# Designing a minibinder against a HIT family protein

The target is a HIT family protein from Niallia circulans.

Target sequence: MVYCPLCEKHKNEDIPYLVYENEILIVTHGPLDSQILGYFYIVPKRHIENWYELMPEEYKEIGRILSCLSEFLRDELDADRVYTVTISEVVRHLHIHVIPRSGDQQIKGLSLIEQATQSRKKTEKNVTEEEIKNLIKVLKKSRINLPLKKDY

Starting binder sequence: HRKYYMYPPVISLDDKEDENGEPYVEADIIIIGGPEDSDDPNEVRVTTFTYKLSELNEEKFDELDRLADELREEVREELEQ

Backbone model:
Amino acid sequence: MVYCPLCEKHKNEDIPYLVYENEILIVTHGPLDSQILGYFYIVPKRHIENWYELMPEEYKEIGRILSCLSEFLRDELDADRVYTVTISEVVRHLHIHVIPRSGDQQIKGLSLIEQATQSRKKTEKNVTEEEIKNLIKVLKKSRINLPLKKDY
Amino acid sequence: HRKYYMYPPVISLDDKEDENGEPYVEADIIIIGGPEDSDDPNEVRVTTFTYKLSELNEEKFDELDRLADELREEVREELEQ
Repeated sequence: MVYCPLCEKHKNEDIPYLVYENEILIVTHGPLDSQILGYFYIVPKRHIENWYELMPEEYKEIGRILSCLSEFLRDELDADRVYTVTISEVVRHLHIHVIPRSGDQQIKGLSLIEQATQSRKKTEKNVTEEEIKNLIKVLKKSRINLPLKKDY
Repeated sequence: HRKYYMYPPVISLDDKEDENGEPYVEADIIIIGGPEDSDDPNEVRVTTFTYKLSELNEEKFDELDRLADELREEVREELEQ
């Protein structure tokens, strides 16, 4: 197997910004450097590189998590849109980006996805590590650990 | 009136090169949903669009994003019949 930094990260007991974990996937908040509060990763534990390699149980759990995160982001951060994307990256291990957009912000769409996924100079640092940790604490008390509502 | 599940859409943007080495993007809109009483409850539907890399801009992505909602709604309507 070719070296995969995500597979190695998942072997560690101390996963940064961990939100939720089960036998098949890991959910974390994105890095502080992205400067997007409420940016999440959903990552299958199995090393696959394309979305069509997902097994039915993985699709089901990813879908459940997406629904929970989308609802949480609308309720807690007043997101008017949640982008859910996969993109071409150097790390081939499939990971799904969940990126909230507020209704009044100028940066959106591809520019917001680029900010989330790429480290850039000149990003103002308005998001703190404490804010991320507090958001995770609130999310852990929410529906992420409960059955999904059925009608979306 | 029957029970179903429907999840938020996922957009996959995959950078590729054609046979002449010209860059393009394959955009997949991925919709997961189906009847709860189906033997295959995690049904996946995909719609694919192709853009030259230079043509995928904020306006085109916004259109993709809106289309993902429209396609999801079409699947919802199908499942509710």

Nothing here is measured: every structure and every effect on binding is a model's prediction.

## Candidate 1: Y4L

Binder Tyr4, in strand 1, only grazes target Lys150. Consider Y4L, which is predicted to leave binding about where it is. Leu4 finds no lasting partner, suggesting that the ring contributes little. The starting design remains the parent sequence, on which the next replacement is made.

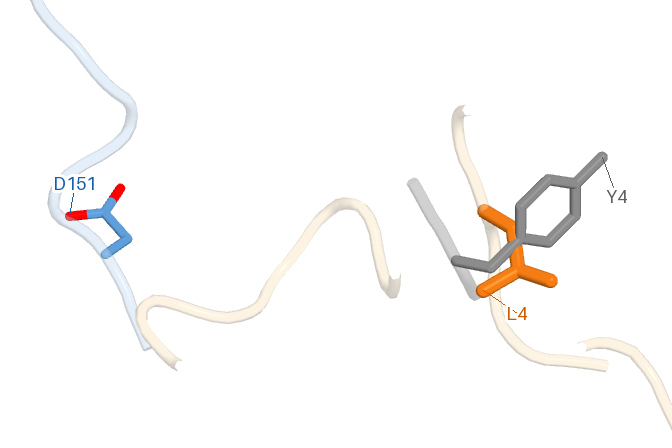
Y4L near target Asp151, with the old side chain gray, the new one orange and the target residue blue. Each close-up shows one of several predicted models, with close polar atoms joined by dashes; only those that persist from model to model count as bonds in the text.

## Candidate 2: L13N

Binder Leu13, in strand 2, pairs its backbone with those of target Thr86 and Ser88. L13N is worth a look, because it severely impairs predicted binding. The binder can no longer be placed reliably. Asparagine offers the same backbone groups, so its polarity or weaker preference for strands may be responsible.

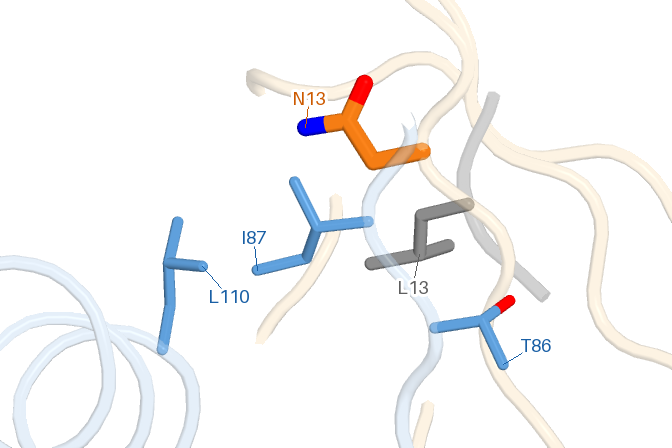
L13N with target Thr86, Ile87 and Leu110.

## Candidate 3: L13F

The same binder leucine, paired with target Thr86 and Ser88, now becomes aromatic. With L13F, the modelled association seems to hold. Phe13 preserves the pairing and rests against target Val85 and Ile87, while binder Asn42 loses its contacts. The position appears to accept a larger hydrophobic group, but the parent sequence stays.

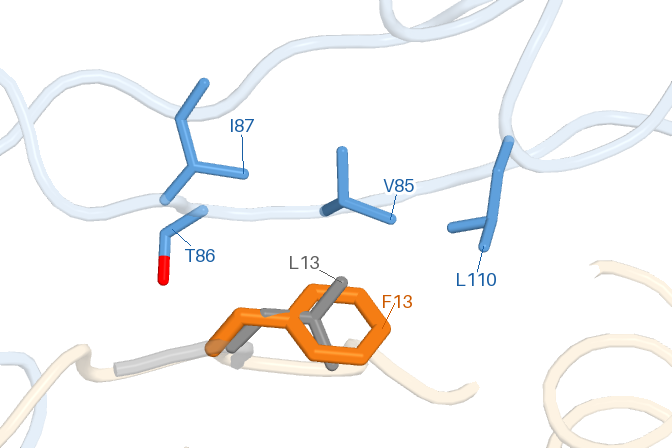
L13F with target Val85, Thr86, Ile87 and Leu110.

## Candidate 4: E58K

Binder Glu58, in helix 1, lies against target Leu110 and hydrogen-bonds to Ser111 and the backbone of both residues. For E58K, predicted binding is lower. Lys58 keeps only a hydrogen bond to target Ser111. A carboxylate can accept hydrogen bonds from backbone amides and lysine cannot, which probably explains the loss.

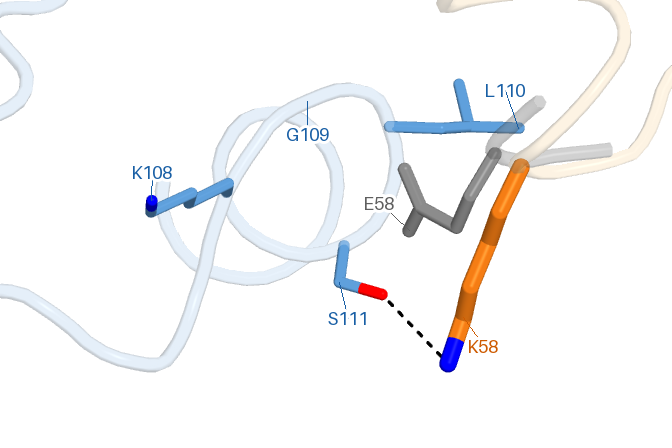
E58K with target Lys108, Gly109, Leu110 and Ser111.

## Candidate 5: V10N

Binder Val10, in strand 2, sits against target Thr84. In our computational screen, V10N is predicted to weaken binding greatly. Asn10 touches target Trp51, Thr84 and Val85 and hydrogen-bonds to Thr86, but the binder shifts, and its Leu13 and Asp15 lose their bonds to target Ser88. A nonpolar side chain here probably helps seat the strand.

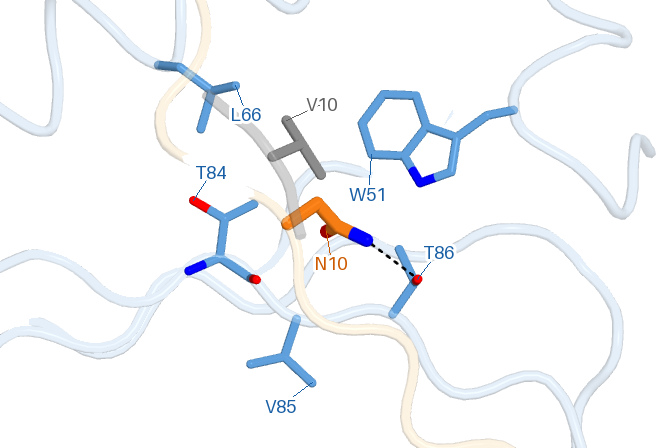
V10N with target Trp51, Leu66, Thr84, Val85 and Thr86.

## Candidate 6: K3E+I11R+S12Q

Binder Lys3, in a loop, has no persistent target contact. In strand 2, Ile11 pairs with the backbone of target Thr84 and Thr86, and binder Ser12 hydrogen-bonds to the latter. Variant K3E+I11R+S12Q shows sharply decreased computed affinity relative to the parent sequence. No dependable bound arrangement emerges. Long polar side chains may disturb the pairing strand, although no single replacement can be blamed.

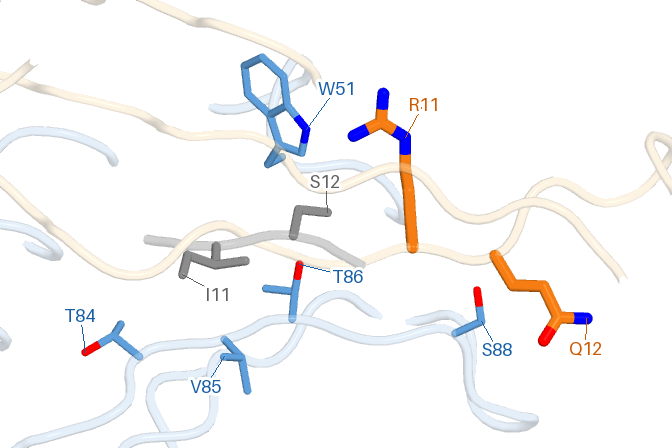
I11R+S12Q laid onto the earlier design's pose, with target Trp51, Thr84, Val85, Thr86 and Ser88.

## Candidate 7: Y4E

Binder Tyr4, at the edge of target Lys150, now becomes acidic. Consider Y4E, which tends to leave modelled binding alone. Glu4 forms no stable contact, even with that lysine, so the position again looks peripheral. The replacement is not kept.

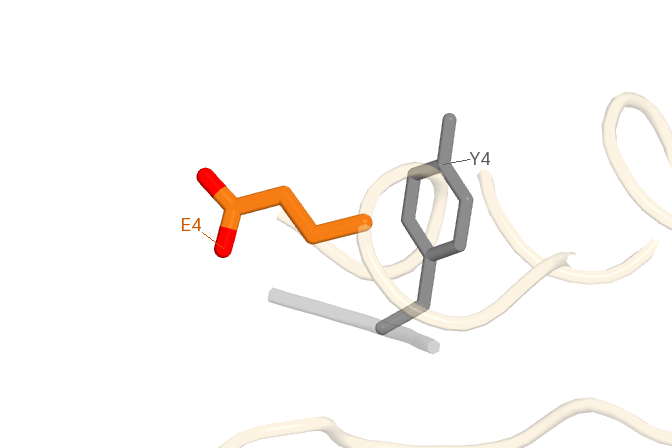
Y4E, with the old binder laid onto the new pose and no target residue close enough to draw.

## Candidate 8: L13I+E36P+F61L

Binder Leu13 pairs with the target strand, and loop residue Glu36 forms a salt bridge with target Lys150. Binder Phe61, in helix 1, nestles among target Tyr83, Gly109, Leu110 and Ile113. L13I+E36P+F61L deserves a look, because it strongly impairs predicted binding.

Ile13 retains the pairing, but Pro36 gives up the salt bridge and Leu61 misses target Tyr83. Either loss could matter, and this candidate cannot separate them.

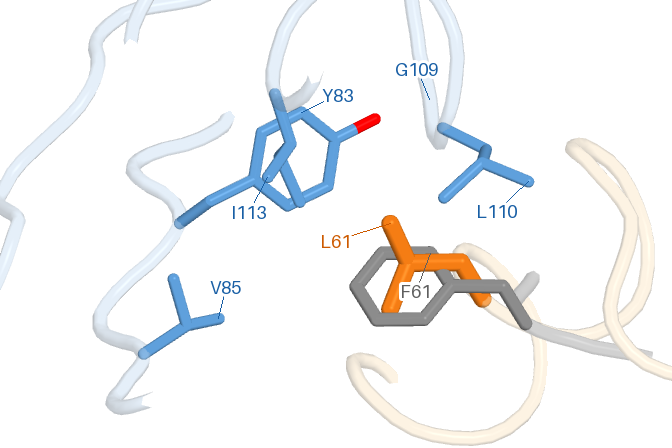
F61L with target Tyr83, Val85, Gly109, Leu110 and Ile113.

## Candidate 9: V10I+D28S+L56I

Binder Val10 touches target Thr84, Asp28 in binder strand 3 hydrogen-bonds to target Trp51, and binder loop residue Leu56 brushes target Leu110. With V10I+D28S+L56I, the modelled association seems to improve.

Ile10, larger by one carbon, also reaches target Leu66. Ser28 stays against target Trp51 without the hydrogen bond, and Ile56 remains marginal. Elsewhere, binder Ser12 gains a bond to target Trp51, and binder Phe61 meets target Val85. Fuller hydrophobic packing is a plausible cause, though no replacement is isolated. All three enter the parent sequence.

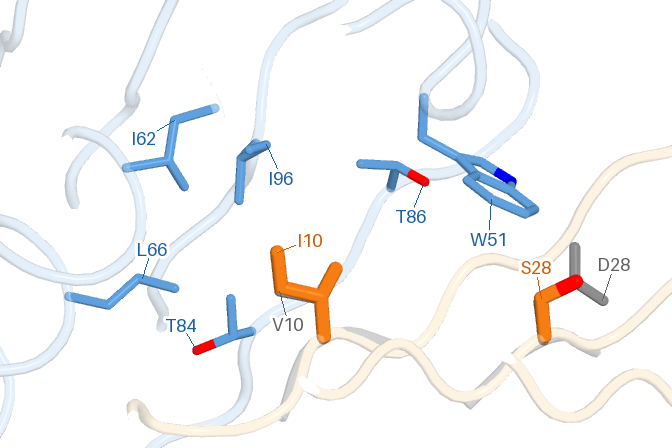
V10I+D28S with target Trp51, Ile62, Leu66, Thr84, Thr86 and Ile96.

## Candidate 10: E77K

Binder Glu77, in helix 1, has no regular partner on the target. For E77K, predicted binding is steady. Lys77 has none either, which likely explains why the charge reversal is tolerated. It is not carried forward.

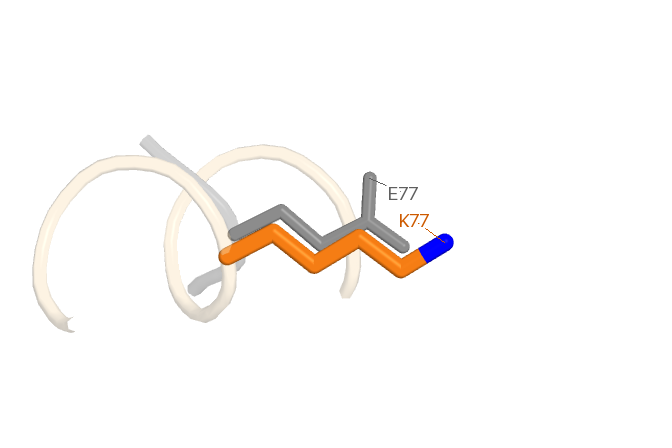
E77K, with no target residue near enough to show.

## Candidate 11: G34K

Binder Gly34, in strand 3, makes no sustained contact with the target. In our computational screen, G34K is predicted to strengthen binding. Lys34 lies against target Leu148, while binder Tyr5 and Tyr7 gain contacts with target Ser67. Lysine's hydrocarbon stem may supply packing that glycine cannot, and replacing a flexible glycine may also steady the strand. G34K joins the parent sequence.

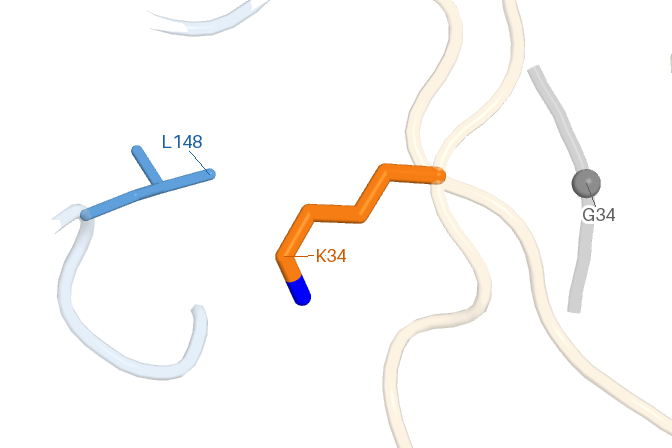
G34K with target Leu148, the old binder laid onto the new pose.

## Candidate 12: D15L

Binder Asp15, in strand 2, touches target Ser88 and hydrogen-bonds to it through its own backbone. Variant D15L has greatly decreased predicted affinity relative to the parent sequence. Leu15 loses that hold and only skims target Thr86. Although the bond uses the binder's backbone, the small polar side chain may help position it.

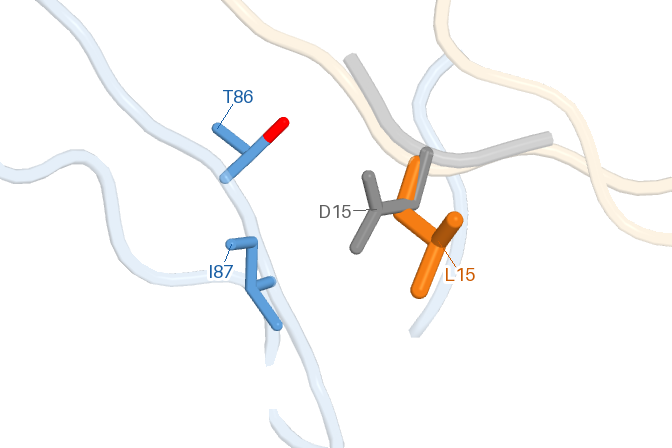
D15L with target Thr86 and Ile87, the old binder laid onto the new pose.

## Candidate 13: D15F

Binder Asp15, the partner of target Ser88, next becomes aromatic. Consider D15F, which tends to worsen computed binding. The binder adopts a different pose, with Phe15 against target Val85 and Ile87 and paired with the backbone of Thr86 and Ser88. That pairing belongs to binder Leu13 in the parent sequence, so the strand appears to slip by two residues. Bulky hydrophobic groups at position 15 seem ill suited to the original alignment.

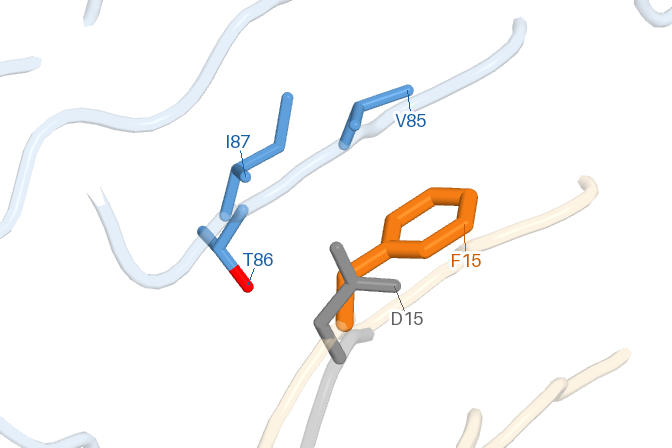
D15F with target Val85, Thr86 and Ile87, the old binder laid onto the new pose.

## Candidate 14: L13I+S28E+D69S

Binder Leu13 pairs with the target strand, Ser28 touches target Trp51, and Asp69 in the binder's helix forms a salt bridge with target Arg81. L13I+S28E+D69S is worth a look, because it hardly moves predicted binding.

Ile13 maintains the pairing, while Glu28 and Ser69 make no lasting contacts. The lost interactions may be dispensable, or offset by new ones, such as binder Ile10 against target Trp51. The parent sequence is unchanged.

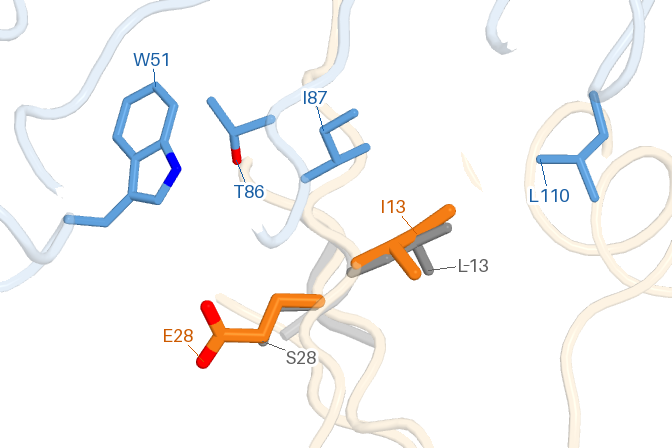
L13I+S28E with target Trp51, Thr86, Ile87 and Leu110.

## Candidate 15: S28N

Binder Ser28 rests against target Trp51. With S28N, the computed association seems to hold. Asn28 touches the same tryptophan, suggesting that either small polar residue serves. Serine stays.

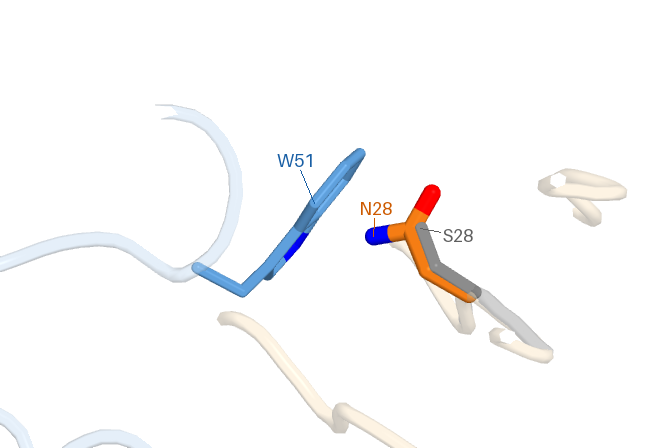
S28N with target Trp51.

## Candidate 16: F61L

Binder Phe61 contacts target Tyr83, Val85, Gly109, Leu110 and Ile113. For F61L alone, predicted binding is lower. Leu61 loses target Tyr83 and Val85, and binder Asp65 loses its backbone hydrogen bond to target Arg81. Leucine seems too small to span the patch that the ring covers, which may also account for part of the decline in candidate 8.

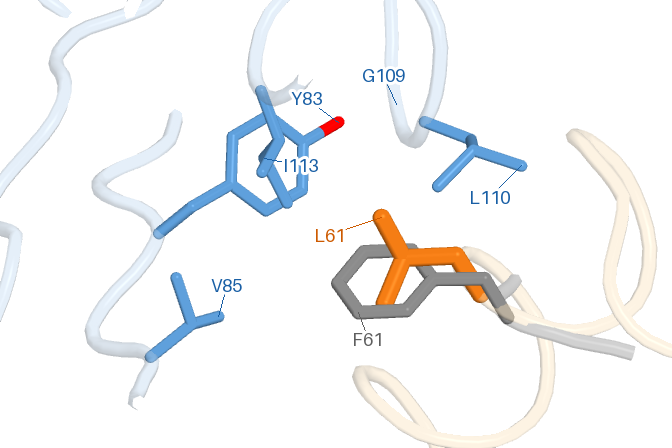
F61L among target Tyr83, Val85, Gly109, Leu110 and Ile113.

## Candidate 17: I10L+S12T+F61Y

Binder Ile10 touches target Leu66 and Thr84, binder Ser12 bonds to target Thr86, and binder Phe61 fills the patch beside target Tyr83. Variant I10L+S12T+F61Y shows steeply decreased predicted affinity relative to the parent sequence. Its placement is too uncertain for contacts to explain why. Each replacement looks conservative, but altered branching, an extra methyl or a buried hydroxyl could spoil a close fit.

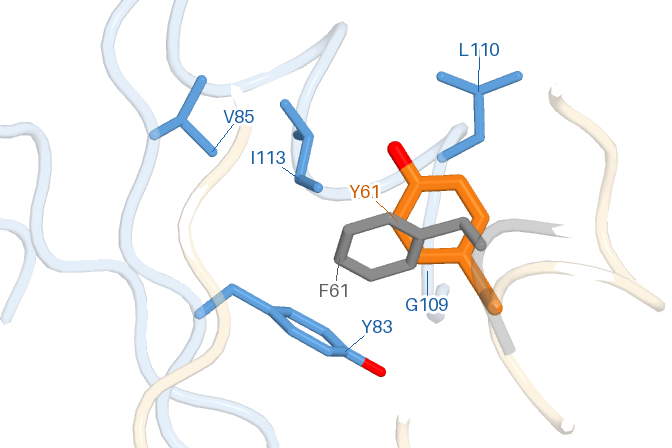
F61Y with target Tyr83, Val85, Gly109, Leu110 and Ile113.

## The final design: V10I+D28S+G34K+L56I

The best design is candidate 11, which adds G34K to the replacements of candidate 9. Its predicted binding is far better than that of the starting design.

Final binder sequence: HRKYYMYPPIISLDDKEDENGEPYVEASIIIIGKPEDSDDPNEVRVTTFTYKLSEINEEKFDELDRLADELREEVREELEQ

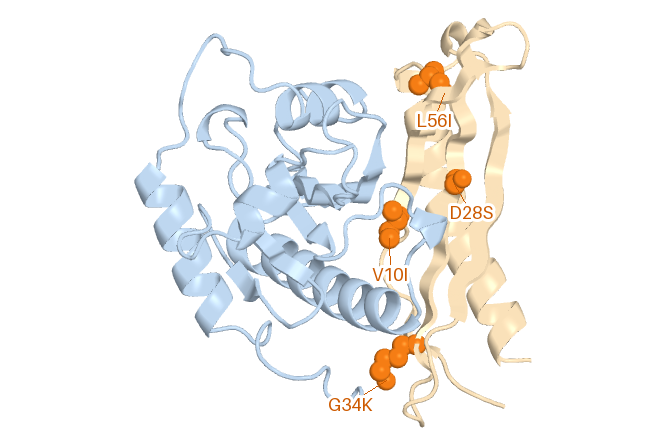
The final complex, with the target pale blue, the binder pale orange and side chains that differ from the start as orange spheres.

## What this target wants from a binder

The predictions favor a binder strand whose positions 11 and 13 pair with the backbone of target Thr84, Thr86 and Ser88. On the binder, position 10 suits valine or isoleucine, the latter reaching target Leu66. Position 13 accepts leucine, phenylalanine and apparently isoleucine, while position 15 does best with aspartate among the residues tried.

In the binder's helix, the predictions favor Phe61 across the patch from target Tyr83 to Ile113, and Glu58 against the target loop at Leu110 and Ser111. In strand 3, they prefer lysine to glycine at position 34, beside target Leu148. Binder Ile30, Ile32, Val44 and Val46 cover target Trp51 and Tyr59, and binder Asp65 pairs with target Arg81, though no candidate varies them. Binder positions 4, 28 and 77 appear tolerant.

The changes to avoid, according to the predictions, are asparagine at binder position 10 or 13, bulky hydrophobic residues at 15, charge reversal at 58 and trading the ring at 61 for leucine.